# Tuning a minibinder against a DUF1573 domain-containing protein

The surface this binder covers on its target, a bacterial DUF1573 domain-containing protein, is a patchwork of strands, loops and a short helix. Aromatic and aliphatic side chains lie among exposed backbone groups and acidic residues. The binder, an 83-residue helical miniprotein, meets them mainly with its first two helices and nearby loops.

Target sequence: MKLNLTILAFCFLGFGLNAQKNIESNGIKISTKQINCNIPAQGYESDLIQLTIENQSNTVKTVTYSFELYYDGECATCGHEEYTYTQILQPKEVLVGECLDRTHFGLTIFHHMPAHLTKTTLTDFNIKNVVVK

Starting binder sequence: MNFDWLSAEDRKAMMKIAQLIMQTDPGADGRMIFLTLALAPYIKSDEPVSDETIAELAKQFNLKEERVRRIIELAKKYYKQLQ

Backbone model:
């Protein structure tokens, strides 16, 4: 039976966005990944970048950081002070961004909606000015 | 934040509006979702939001008042489009 292997061999490598980043500073590890937040019962359909922040130390840590976000190649956050966040982590605590996170702002980044609804998409992001106390 | 005072239908509509706003004003995380839900009575009624309420919301969500005003305008626009 004939299977069109050229169609099956087509690999979509999304080189426009590196969603997996790792930053380590003064006992804090920040990592990111893309997550799908499809919650039809709540009317929510989005893909996000999820932050995970881990305090690898035995002391309380306060982490301050800023987002530098690019949508369709343009910086959406440059010149805006509203994208700096502070988290307080107990020893060994791990904070994980949630799809509908109402407790910790700054643990998720909007990526895009499903393709038929998307007008803009995240094309790059940086977590900058990380200060750990 | 507790939104039990919103019907399931209203919560879904406001969630959809919040997602449309996130495409227009990206970089807001859960702030757009919960700000839109908090504004639901004003969005549905098309009633003006007082300057005092705008200032309180801006402080609560760490947003500039001008941005809150723009979000209210967009939310009302999108709500009308969903009707």
């Amino acid at each position: 039976m004939k299977l069109n292997l050229t169609i099956l061999a087509f690999c979509f490598l999304g080189f426009g966005l590196n969603a997996q980043k790792n930053i380590e500073s003064n006992g804090i590890k920040i990592s990111t990944k893309q997550i799908n937040c499809n919650i039809p019962a709540q009317g929510y359909e989005s893909d996000l970048i999820q932050l995970t922040i881990e305090n690898q130390s035995n002391t309380v840590k306060t982490v301050t950081y800023s987002f530098e976000l690019y949508y369709d190649g343009e910086c959406a956050t440059c010149g805006h002070e509203e994208y700096t966040y502070t988290q307080i982590l107990q020893p060994k605590e791990v904070l994980v961004g949630e799809c509908l996170d109402r407790t910790h702002f700054g643990l998720t980044i909007f990526h895009h909606m499903p393709a038929h609804l998307t007008k803009t998409t995240l094309t790059d992001f940086n977590i900058k000015n990380v200060v750990v106390k | 934040m507790n939104f039990d005072w919103l019907s399931a239908e209203d919560r879904k509509a406001m969630m959809k509006i919040a997602q449309l706003i996130m495409q227009t004003d990206p970089g807001a995380d859960g702030r757009m979702i919960f700000l839109t839900l908090a504004l639901a009575p004003y969005i549905k009624s098309d009633e003006p939001v007082s300057d005092e309420t705008i200032a309180e919301l801006a402080k609560q969500f760490n947003l500039k008042e001008e941005r809150v005003r723009r979000i209210i305008e967009l939310a009302k626009k999108y709500y009308k489009q969903l009707q």

All structures and binding effects described here are computed, and none has been measured. Each candidate makes one change to the running best, initially the starting binder, and is compared with it.

## Candidate 1: L63V

Binder Leu63 sits in a loop and only grazes the target's Glu82. With valine there, the candidate ranks worse and is set aside. The model cannot place it on the target with confidence, and so faint an original contact does little to explain why.

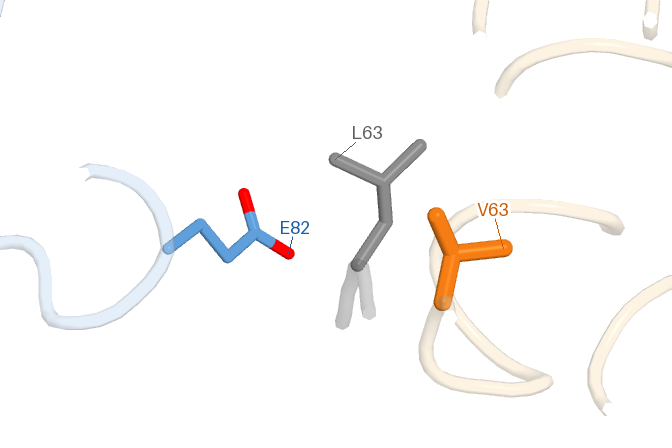
L63V beside target Glu82, with the old side chain gray, the new one orange and target residues blue. These views use one predicted model apiece and draw its polar contacts as dashes; a bond that most other predictions lack is treated as absent in the text.

## Candidate 2: P26K

Pro26, in the loop between the binder's first two helices, rests against target Tyr71. Lysine is computed to be unfavorable, and no reliable complex emerges. Proline may both stiffen the loop and offer the tyrosine ring a compact nonpolar face, which a flexible, charged residue would not.

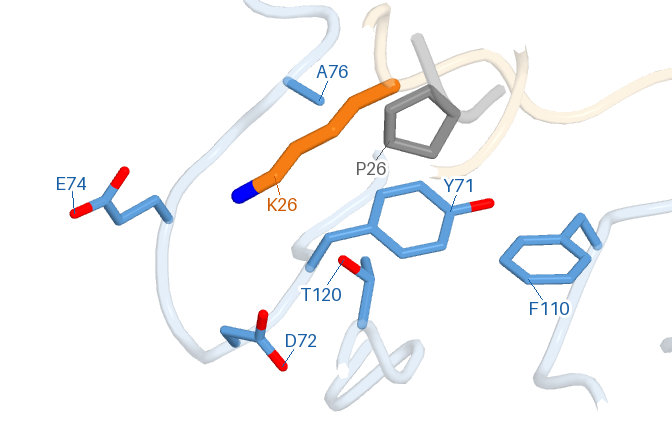
P26K with target Tyr71, Phe110 and Thr120.

## Candidate 3: M22L

Met22, in the binder's first helix, lies against target Phe110. The leucine candidate ranks about the same and is not adopted. Leu22 leans on target Met113 instead. Binder Pro26 picks up Phe110 and Ile33 reaches target Leu100, while binder Met15 loses target Gly43 and Tyr44. These gains and losses may cancel.

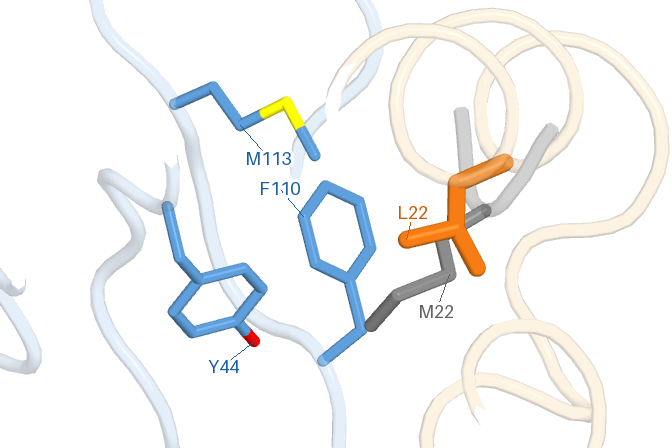
M22L among target Tyr44, Phe110 and Met113.

## Candidate 4: M22E

Glutamate now replaces the same methionine, putting a charge where the binder touches target Phe110. This candidate is less likely to bind, by the model, and the starting binder stays. Its placement is too uncertain to show whether the charge itself is responsible.

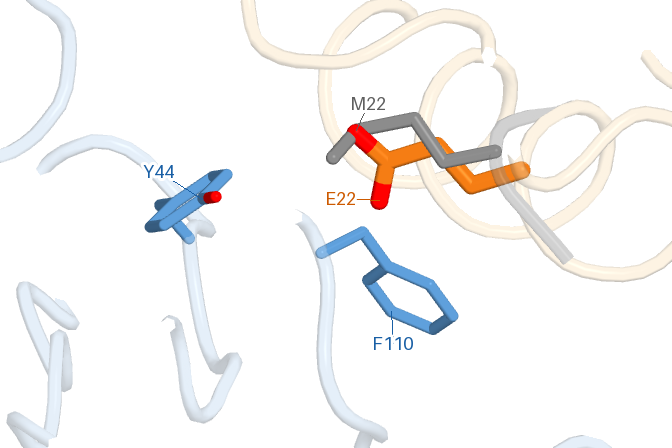
M22E near target Tyr44 and Phe110.

## Candidate 5: R11M

Arg11, in the binder's first helix, brushes target Gln42. Methionine leaves the ranking essentially level and is not kept. It makes the same faint contact, while binder Ile33 gains target Leu100. The arginine's charge seems to contribute little at this edge.

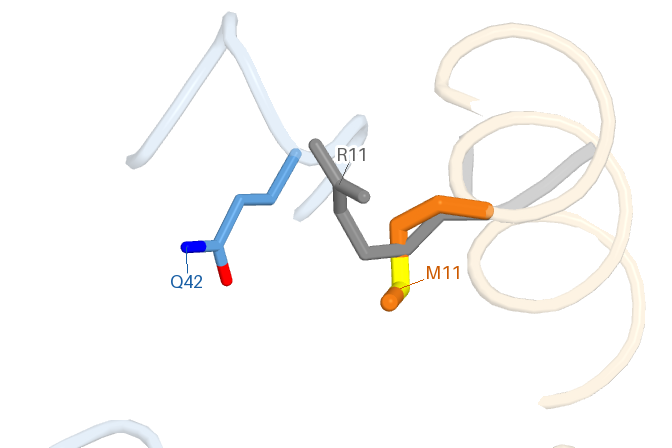
R11M beside target Gln42.

## Candidate 6: G30T

Gly30, in the binder's second helix, has only marginal contact with target Asp101 and Phe105. With threonine the candidate ranks better and becomes the running best.

Thr30 nestles against target Leu100 and hydrogen bonds to the backbone of Asp101. Threonine carries both a methyl and a hydroxyl group, so it probably suits a small gap lined by a nonpolar side chain and exposed backbone.

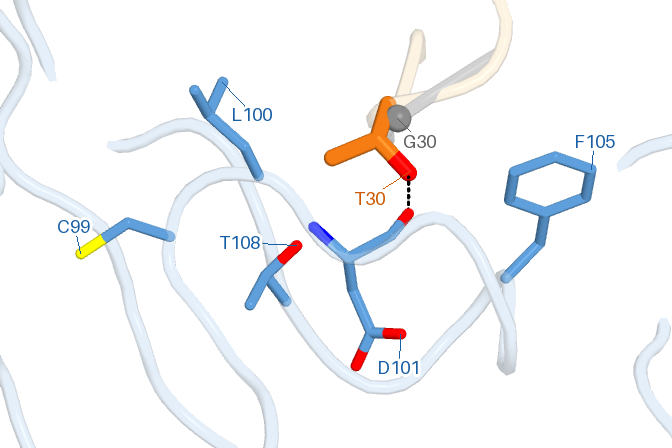
G30T with target Leu100, Asp101 and Phe105.

## Candidate 7: M15L

In the running best, Met15 of the first helix spreads across target Gln42, Gly43, Tyr44 and Leu100. Leucine is computed to be neutral, so methionine stays. Leu15 retains only Gln42, which suggests that the breadth of methionine's contact is not what sets the ranking.

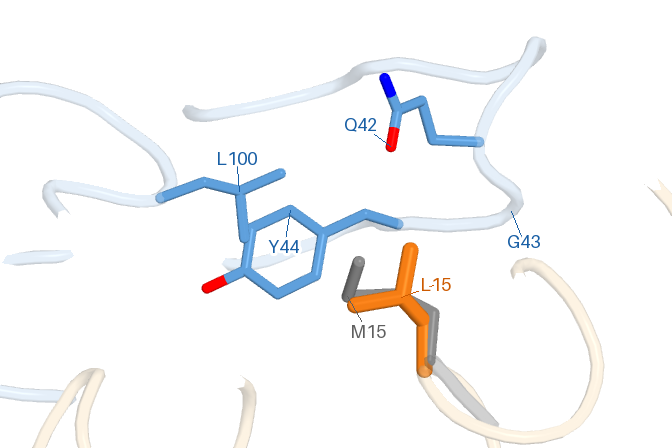
M15L with target Gln42, Gly43, Tyr44 and Leu100.

## Candidate 8: R31F

Arg31, in the binder's second helix, hydrogen bonds to target Tyr85 and the backbone of Glu82, and lies along Tyr85 and Phe105. The phenylalanine candidate ranks far worse and is dropped.

No trustworthy binding arrangement is predicted. Arginine can lie flat on aromatic rings while donating hydrogen bonds. Phenylalanine offers only the flat surface, so the missing polar bonds are a likely cause.

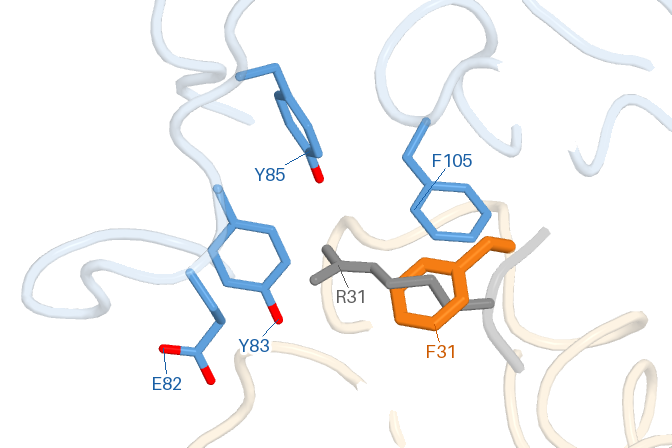
R31F with target Glu82, Tyr85 and Phe105.

## Candidate 9: M22E

Glutamate again replaces binder Met22, still against target Phe110, but now with Thr30 present. The ranking hardly moves, and the change is not carried forward.

Glu22 keeps the Phe110 contact, presumably through its nonpolar stem, while binder Phe61 loses target Phe105. Thr30 may steady the complex enough to tolerate a change that was unfavorable before. An outcome belongs to the sequence in which it is tested.

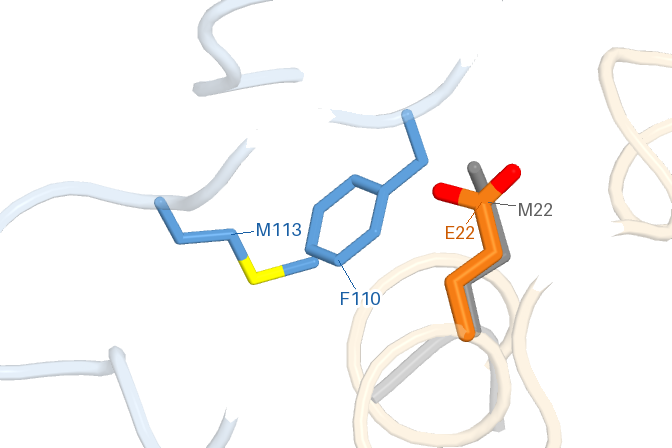
M22E near target Phe110 and Met113.

## Candidate 10: K12R

Lys12, in the binder's first helix, touches target Ala41. Arginine makes no real difference to the ranking, and lysine remains. Arg12 only skims the target from Pro40 to Gly43, a stretch with no acidic side chain to reward its larger charged head.

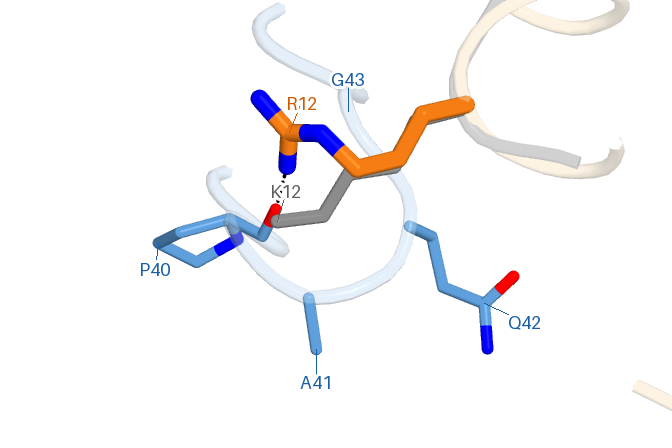
K12R beside target Pro40, Ala41, Gln42 and Gly43.

## Candidate 11: Q19D

Gln19, in the binder's first helix, lies against target Tyr44 and Met113 and hydrogen bonds to the backbone of Glu45. Aspartate is computed to be unfavorable and is discarded.

Asp19 is left just grazing target Leu117, and binder Gln23 loses Met113. New contacts from binder Asp25 to target Tyr83 and binder Arg67 to target Glu82 do not compensate. Aspartate is shorter and lacks glutamine's hydrogen bond donor, so it probably cannot engage the target backbone here.

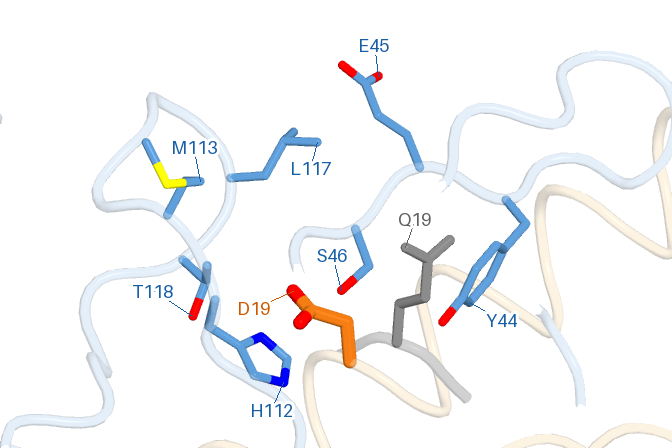
Q19D with target Tyr44, Glu45, Met113 and Leu117.

## Candidate 12: R11K

Binder Arg11, with its light touch on target Gln42, now becomes lysine. The candidate ranks level with the running best and is not adopted. Lys11 has no lasting contact with the target. Like the methionine result, this points to a peripheral position.

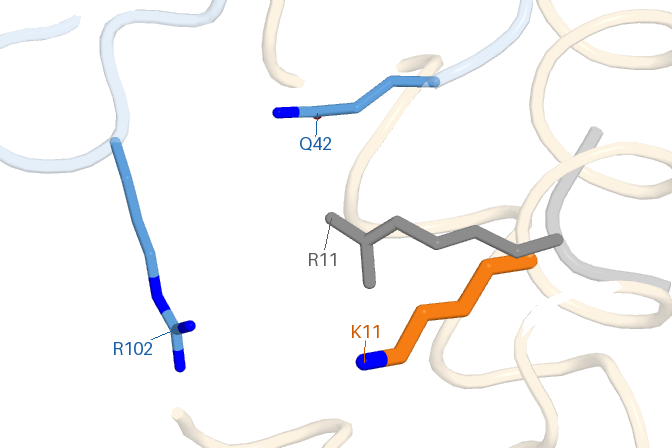
R11K with target Gln42 and Arg102.

## Candidate 13: M15I

Isoleucine replaces binder Met15, which covers target Gln42, Gly43, Tyr44 and Leu100. This candidate is far more likely to bind, by the model, and takes over as the running best, carrying G30T+M15I.

Ile15 touches just Gln42 and Tyr44. Further along the helix, however, binder Lys16, Gln19 and Leu20 all gain target Leu117, while Gln23 loses Met113. Isoleucine branches next to the backbone, and that shape may seat the helix more snugly. Leucine has the same atoms yet loses Tyr44 and brings no gain, so shape seems to matter more than hydrophobicity alone.

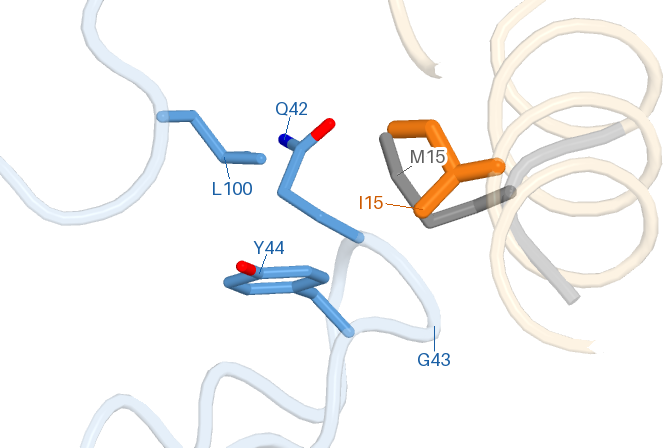
M15I with target Gln42, Gly43, Tyr44 and Leu100.

## Candidate 14: Q19M

Binder Gln19 now hydrogen bonds to the backbone of target Gly43 and Glu45 while contacting Tyr44, Met113 and Leu117. With methionine the candidate ranks worse, so glutamine stays.

Met19 preserves the packing but loses the hydrogen bonds. Binder Pro26 also leaves target Phe110 and Thr120, though binder Leu63 gains Glu82. Together with the aspartate result, this suggests the site needs both glutamine's reach and its amide.

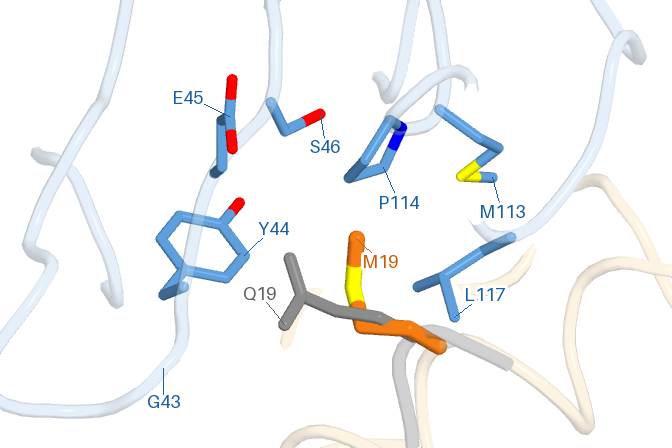
Q19M with target Gly43, Tyr44, Glu45, Met113 and Leu117.

## Candidate 15: G27S

Gly27, in the loop before the binder's second helix, lightly touches target Leu69, Tyr71, Ala76 and Tyr83. Serine is computed to be unfavorable and is left behind.

Ser27 rests on Tyr83 and hydrogen bonds to it, but binder Lys16, Gln19 and Leu20 all lose target Leu117, which binder Gln23 picks up instead. Even a small side chain here may shift the binder, so that a new hydrogen bond costs more than it brings.

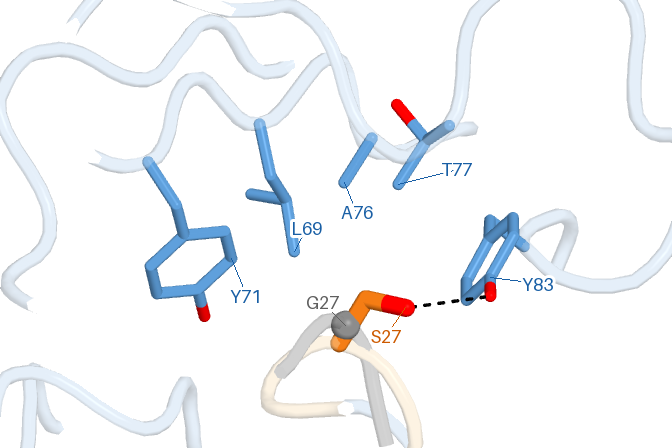
G27S among target Leu69, Tyr71, Ala76 and Tyr83.

## Candidate 16: F34L

Phe34, in the binder's second helix, covers target Leu100, Asp101 and Arg102. Leucine drops the candidate far below the running best, which stands.

Leu34 contacts Arg102 and Phe105 instead. Binder Thr30 gains a hydrogen bond to target Thr108, but Lys16 and Gln19 lose target Leu117, and Gln19 loses its bond to Gly43. The broad ring probably braces the binder on this target loop in a way the smaller leucine cannot.

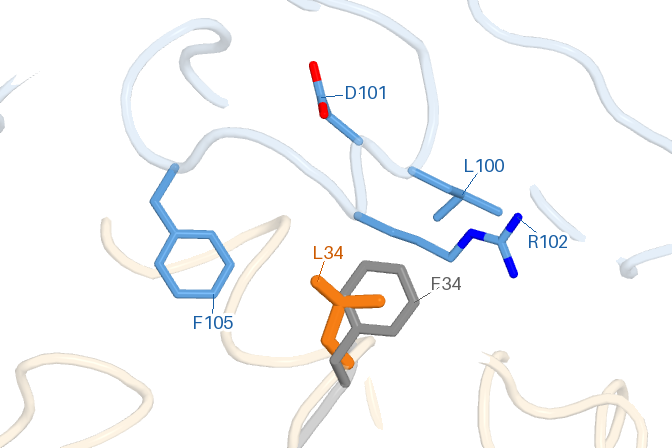
F34L with target Leu100, Asp101, Arg102 and Phe105.

## Candidate 17: K64N

Lys64, in a binder loop, forms a salt bridge with target Glu81, lies against Glu82 and hydrogen bonds to it through its own backbone. The asparagine candidate is less likely to bind, by the model, and is not kept. Only the backbone bond survives. A short, neutral side chain seems a poorer match for this acidic loop.

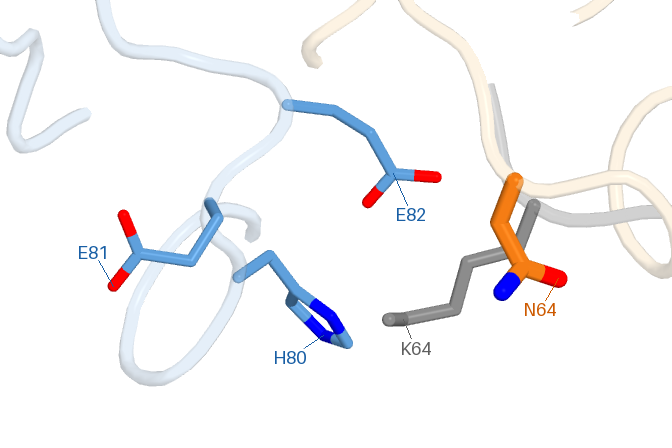
K64N beside target His80, Glu81 and Glu82.

## Candidate 18: D25Y

Asp25, in the loop after the binder's first helix, makes only glancing contact with target Tyr83. Tyrosine is computed to be favorable and joins Thr30 and Ile15 in the running best.

Tyr25 has no persistent target contact, and the only gain is binder Leu63 against target Glu82. The contacts do not explain the result. Removing a negative charge near an acidic target loop is one possibility.

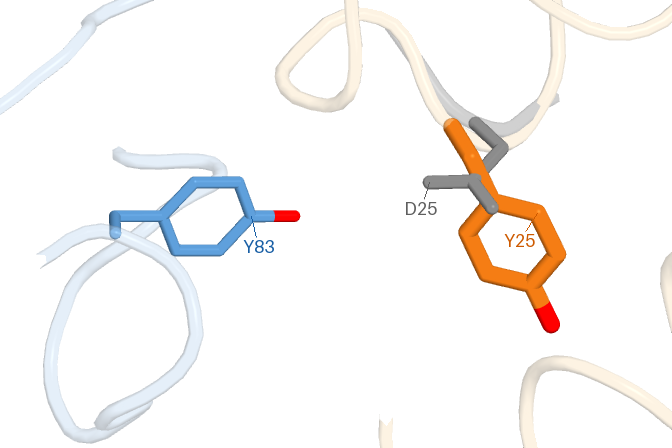
D25Y near target Tyr83.

## Candidate 19: I33M

Ile33, in the binder's second helix, sits against target Tyr44 and Leu100. With methionine the candidate ranks far worse, and isoleucine stays.

Met33 keeps only Leu100. Binder Met1 loses its backbone bond to target Arg102, and binder Lys12 leaves Ala41 and Gln42. Meanwhile binder Gln23 gains Met113 and Leu117, and Gly27 bonds through its backbone to Tyr83. These scattered shifts suggest that the rigid isoleucine helps set the angle of the whole binder.

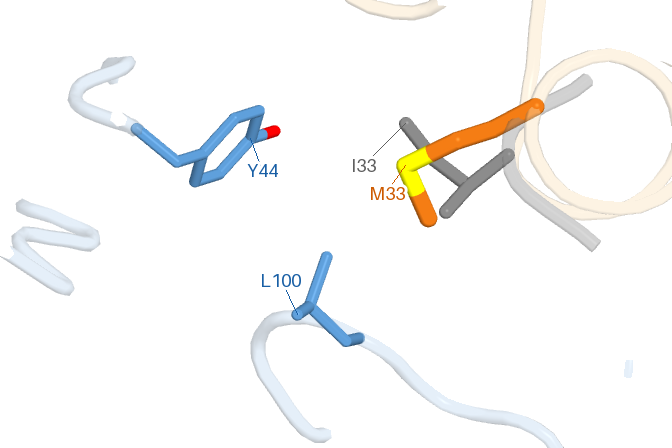
I33M with target Tyr44 and Leu100.

## The final design

The overall best is candidate 18, carrying M15I+D25Y+G30T. It ranks far better than the starting binder, and its interface is predicted with confidence.

Final binder sequence: MNFDWLSAEDRKAMIKIAQLIMQTYPGADTRMIFLTLALAPYIKSDEPVSDETIAELAKQFNLKEERVRRIIELAKKYYKQLQ

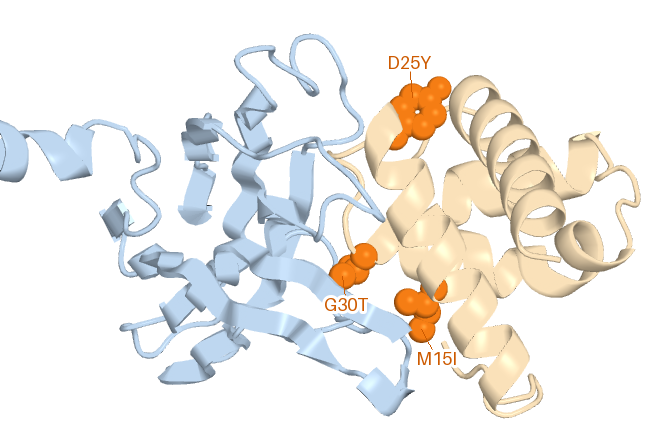
The final complex, with the target pale blue, the binder pale orange and the side chains that differ from the start as orange spheres.

## What this target wants from a binder

The predictions favor closely fitted nonpolar side chains around target Tyr44 and Leu100: isoleucine at binder positions 15 and 33, and an aromatic ring at 34. Threonine at 30 adds packing and a bond to the target backbone. The favored arrangement also brings the first helix against target Leu117.

Polar anchors matter as well. The model prefers glutamine at binder position 19 for the target backbone at Gly43 and Glu45, arginine at 31 for Glu82 and Tyr85, and lysine at 64 beside the acidic loop. In the binder's loops it favors Pro26, Gly27 and Leu63, along with Tyr25 for reasons that remain unclear. Positions 11 and 12 tolerate the changes tried, as does 22, although glutamate there is tolerated only with Thr30 present.

The predictions argue against stripping hydrogen bond donors from the anchors, shrinking Phe34, making position 33 more flexible or adding a side chain at 27. They also caution against judging a change by its own contacts alone, since its effect may lie in how the rest of the binder settles on the target.